# A minibinder against a Pleomorphomonas ubiquinol-cytochrome c chaperone domain-containing protein

The target sequence: MVFGLFRQKASARVAPLYEGLMRASRQPAFYAGLGVADSVEGRLEMLMLHVGLAVHRLSREAAGRETARHLSEVFIDDMERSLREIGYDDSGLKRRLKKVVGAFYGRAEATAAALGSDRPAALADTLARNIYGGAADPRHVACLADYVRGFARRLDDTSVDELVAGALPSLMPSSIPAGEPAIPDLEP

The starting 63-residue minibinder: MSERIREALEYFPPNLDDELRAAFEKVKARGPEGVEDVYRILVDEGLDPDDIEVFIAFVRFFL

The site lay on the target's helices. The binder's first helix faced target Arg65, the following loop ran past target Glu73, Ile76 and Asp77, and the fourth helix stretched from target Lys98 to Tyr105 and Glu109.

All structures and binding effects here were computed, not measured, and may be mistaken. Each candidate was compared with the incumbent, the best design up to that point. Changes always refer to binder residues.

## The loop and its flanking helices

The first candidate, Pro13Leu + Arg60Met + Phe61Asn, had a strongly negative predicted effect. Pro13 had rested on target Ile76 and Tyr105, Arg60 had grazed target Glu109, and Phe61 had nestled among target Val55, His56 and Tyr105. No reliable bound arrangement emerged, so the damage could not be traced to any one change.

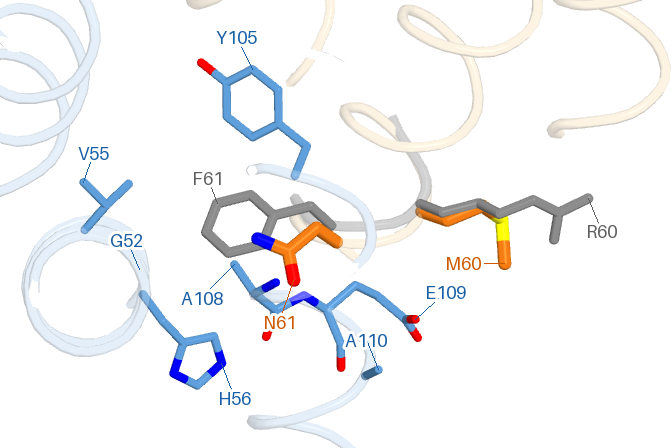
Phe61Asn and Arg60Met, overlaid on the earlier pose near target His56, Tyr105 and Glu109, with old side chains gray, new ones orange and target residues blue. Only one of the repeated predictions is pictured each time, with dashes for its possible hydrogen bonds; some don't hold up in repeat predictions, and the text doesn't count them.

For Glu7Gln + Pro14Arg, the predicted effect was strongly positive, and the pair became the incumbent. Position 7, in the first helix, gave up its salt bridge to target Arg65. In the loop, Arg14 kept the proline's contact with target Arg69, despite their like charges, and added a backbone hydrogen bond to target Glu73. That bond may have helped, though neither change was tested alone.

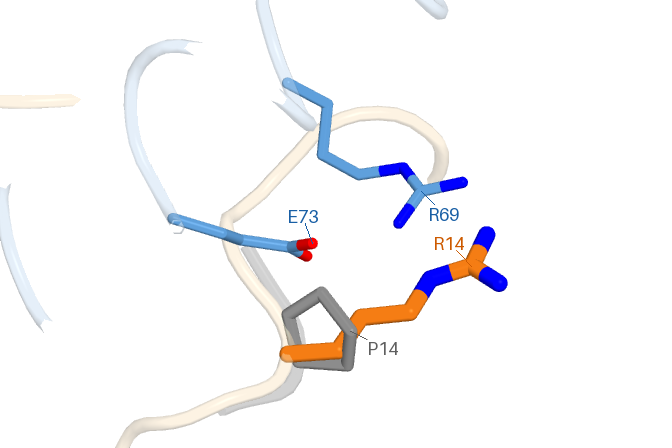
Pro14Arg beside target Arg69 and Glu73.

Phe12Tyr + Phe61Ser came out neutral in the prediction and was not kept. Loop position 12 stayed marginal, while Ser61 held on to target Tyr105 and Glu109 but lost Val55, His56 and Ala108. New salt bridges from binder Asp17 and Glu19 to target Lys94 may have compensated.

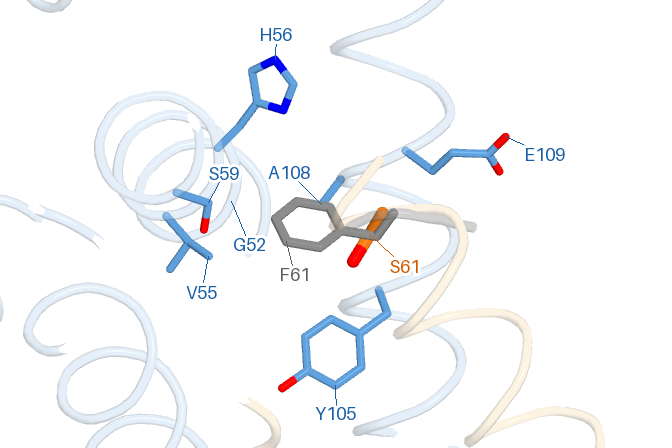
Phe61Ser near target Val55, His56, Tyr105 and Glu109.

Leu16Val made no real predicted difference, and the incumbent stayed. The loop's leucine had reached target Ile76, Leu97 and Val101, whereas valine met only Val101. Apparently a shorter hydrophobic side chain was enough here.

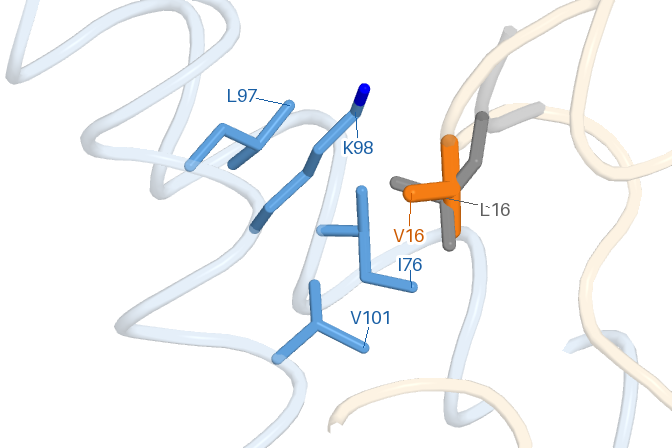
Leu16Val among target Ile76, Leu97, Lys98 and Val101.

The predicted effect of Phe62Leu was negative. Near the end of the fourth helix, the phenylalanine had leaned on target Arg65, while leucine merely brushed target Ser59. The broad ring probably covered surface that leucine could not.

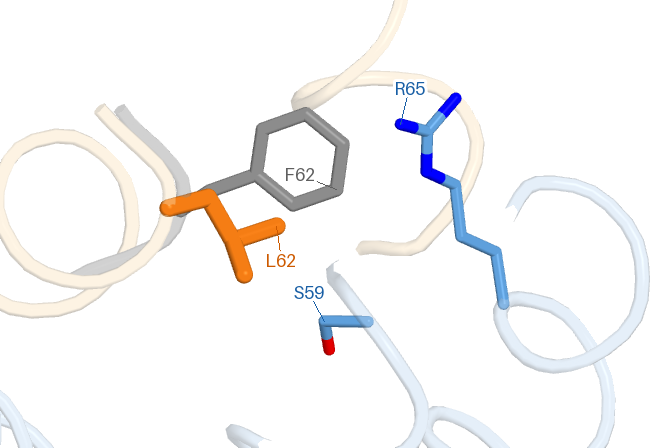
Phe62Leu near target Ser59 and Arg65.

## The loop and the target's lysines

Leu16Val + Glu19Tyr + Asp51Trp also had a negative predicted effect. Val16 touched only target Ile76, and position 19, in the second helix, lost its faint contact with target Lys94. In the fourth helix, Trp51 still lay against target Lys98 but could not form the aspartate's salt bridge. Since Leu16Val alone had been neutral, removing acids near these lysines was the likelier cause.

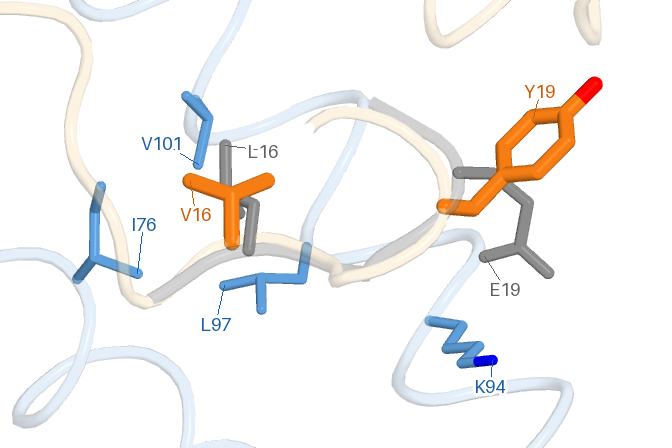
Leu16Val and Glu19Tyr with target Ile76, Lys94, Leu97 and Val101.

With Asn15Ser + Glu19Arg, the predicted effect was negative. Asn15 had hydrogen-bonded to target Asp77 and the backbone of target Glu73, while touching target Ile76. The shorter serine made neither bond, and Arg19 found no lasting partner. Both the lost bonds and the charge reversal near target Lys94 may have contributed.

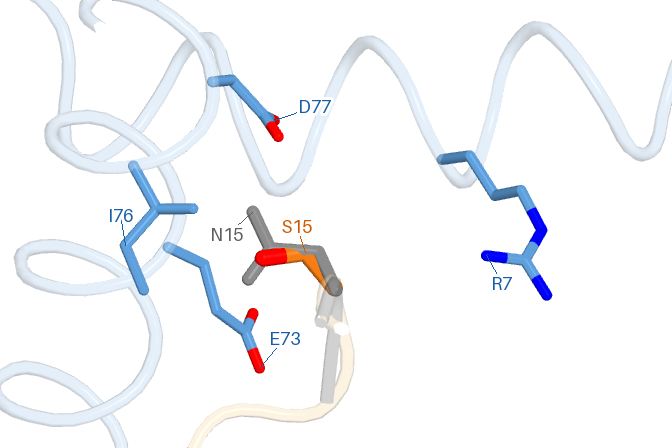
Asn15Ser beside target Glu73, Ile76 and Asp77.

## The first helix and the start of the loop

Gln7Arg had a positive predicted effect and was carried forward. The glutamine had only skimmed target Arg65, and the arginine made no persistent contact at all. However, binder Glu10 now formed a salt bridge with target Arg65, and binder Tyr11 hydrogen-bonded to the backbone of target Ser59. The benefit was therefore probably indirect.

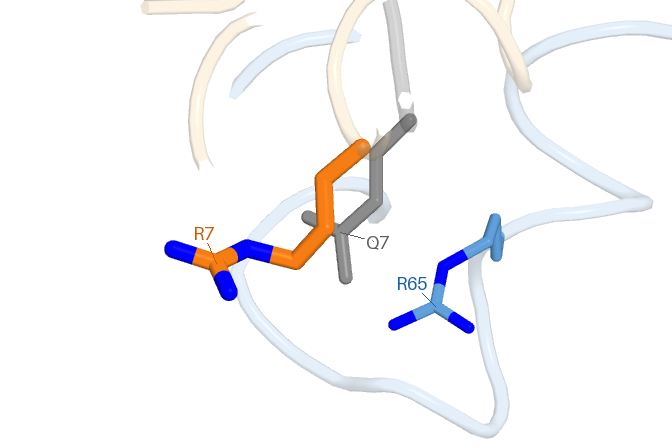
Gln7Arg near target Arg65.

Phe12Val gave a negative predicted effect, although both side chains sat at the fringe of the interface near target Arg69. Binder Pro13 lost its contact with target Tyr105, and binder Leu16 with target Ile76. An aromatic ring may have supported the loop's shape, which would also fit the earlier tolerance of tyrosine.

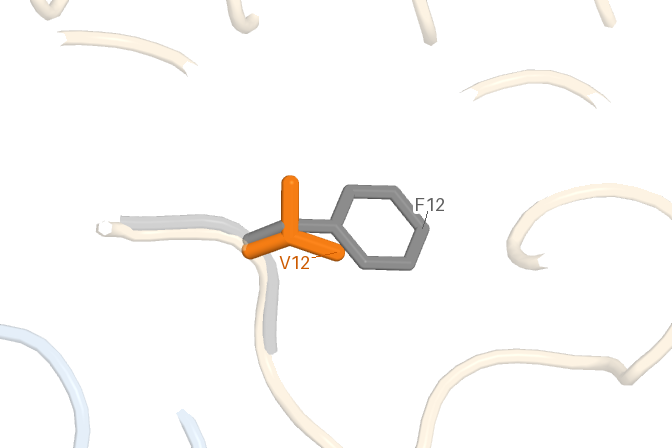
Phe12Val, with no target residue close enough to be drawn.

The prediction for Tyr11Met was essentially unchanged, so tyrosine stayed. Methionine still lay against target Ser59 and Arg65, but lost the hydrogen bond and the contact with target Ala68. Binder Glu10's salt bridge went too, suggesting that these polar links were dispensable.

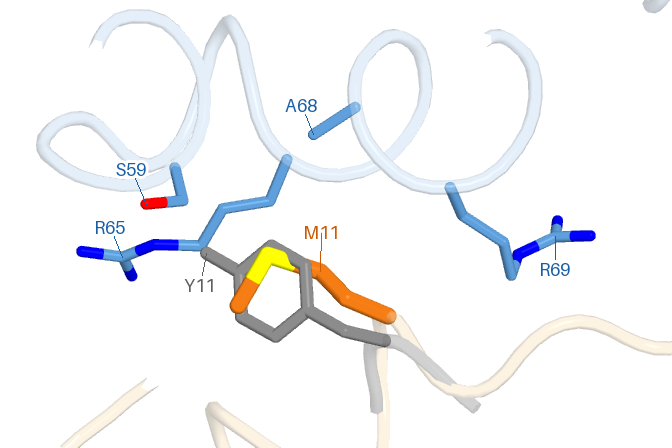
Tyr11Met with target Ser59, Arg65, Ala68 and Arg69.

Arg14Ala + Glu19Asp + Phe62Met had a negative predicted effect. Ala14 kept the backbone bond to target Glu73 and touched target Phe3, but left Arg69. Position 19 remained peripheral. Phe62, which in this incumbent met target Val55, Ser59 and Tyr105, gave way to a methionine reaching only Ser59. That loss echoed Phe62Leu, though the causes could not be separated.

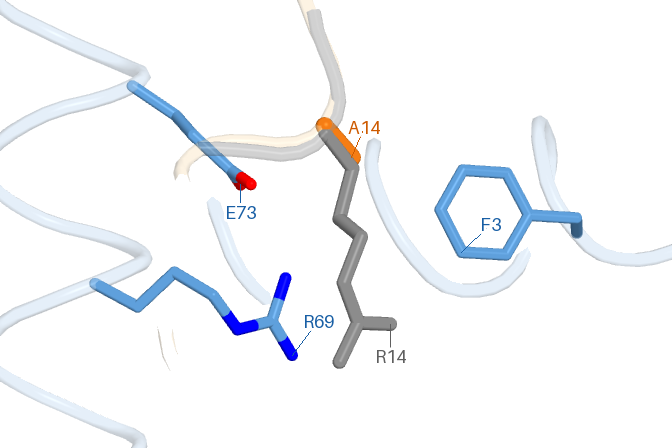
Arg14Ala near target Phe3, Arg69 and Glu73.

## Around target Tyr105 and across the loop

A large negative effect was predicted for Ala57Arg + Phe61Ile + Phe62Leu, all in the fourth helix. Arg57 extended the alanine's contact with target Tyr105 to Gly106, Ile61 lost target Val55 and His56, and Leu62 retained only target Ser59. Crowding at 57 may have compounded the loss of the rings.

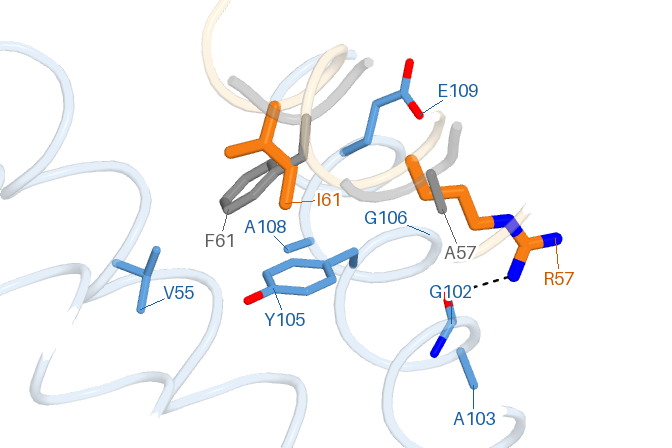
Phe61Ile and Ala57Arg near target Val55, Tyr105, Gly106 and Glu109.

Ala57Ile alone had a strongly negative predicted effect. Both residues touched target Tyr105, so the contacts offered little explanation. Together with the arginine result, this suggested a gap too tight for much more than a methyl group.

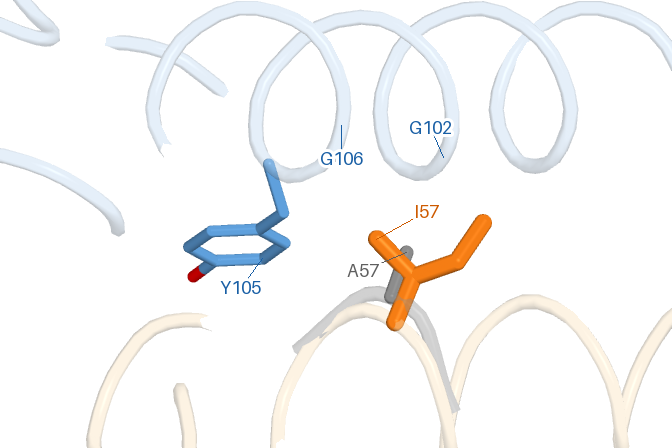
Ala57Ile against target Gly102, Tyr105 and Gly106.

For Tyr11Met + Asp17Pro + Phe58Ile, the predicted effect was positive, making this the incumbent. Met11 lay on target Ser59 and Arg65 as before, and Ile58 preserved the contact with target Tyr105. Pro17 traded salt bridges to target Lys94 and Lys98 for nonpolar contact with both and with Leu97, perhaps also stiffening the loop. As Tyr11Met alone had been neutral, the gain plausibly involved 17, 58 or both.

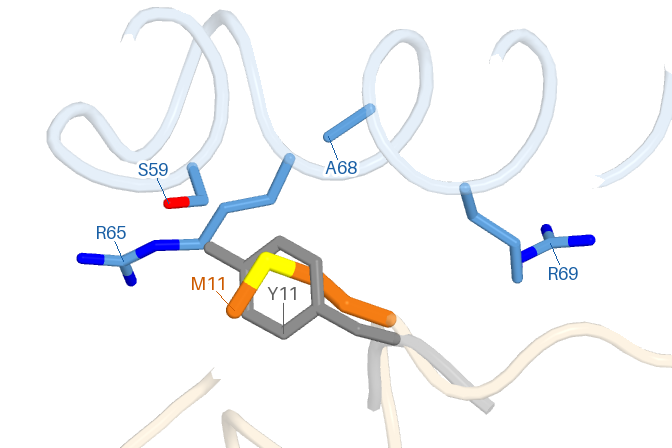
Tyr11Met beside target Ser59, Arg65, Ala68 and Arg69.

Asn15Tyr had a negative predicted effect. The ring touched target Arg7 and Glu73, but the hydrogen bonds to target Glu73 and Asp77 vanished, as did the contact with Ile76. As with serine, the replacement seemed unable to position polar groups where asparagine had.

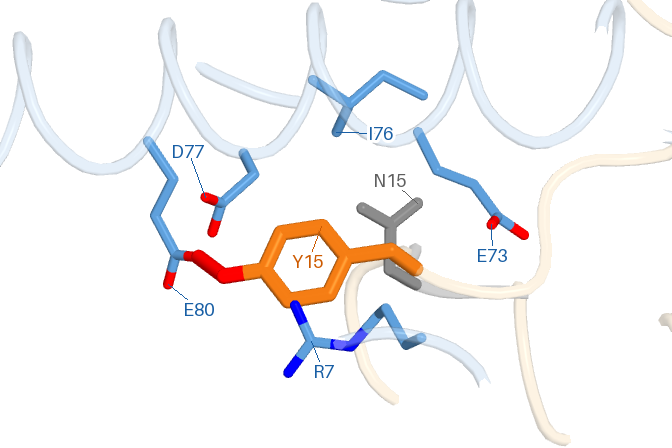
Asn15Tyr among target Arg7, Glu73, Ile76 and Asp77.

## What this target wants

The best design differed from the start by Glu7Arg + Tyr11Met + Pro14Arg + Asp17Pro + Phe58Ile. Its modelled interface was confident, and its overall predicted effect was strongly positive.

Its sequence: MSERIRRALEMFPRNLPDELRAAFEKVKARGPEGVEDVYRILVDEGLDPDDIEVFIAIVRFFL

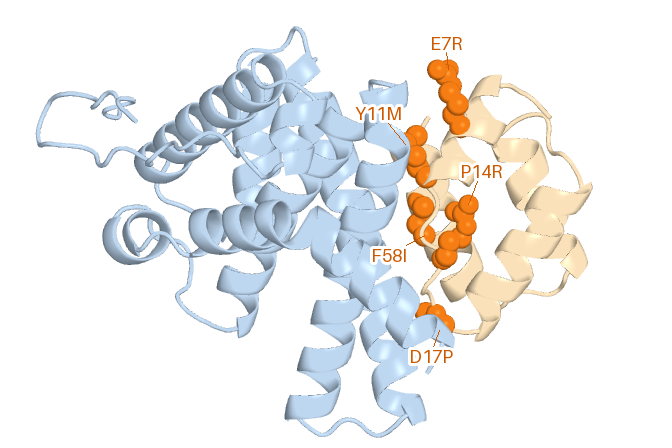
The final complex, with the target pale blue, the binder pale orange and changed side chains as orange spheres.

In the binder's loop, the predictions favored Asn15 for hydrogen bonding to target Glu73 and Asp77, an aromatic at 12, and leucine or valine at 16. Pro13 stayed against target Ile76 and Tyr105, while Arg14 and Pro17 arrived in successful combinations. Acids at binder 19 and 51 complemented target Lys94 and Lys98. In the first helix, arginine was favored over glutamine at 7, and either tyrosine or methionine served at 11.

In the fourth helix, the predictions favored a small Ala57 against target Tyr105 and an aromatic Phe62, with isoleucine accommodated at 58. Phe61 made broad contact, although serine was tolerated there in one pairing. The changes they argued against most directly were adding bulk at 57, shrinking the side chain at 12 or 62, and giving up Asn15's hydrogen bonds.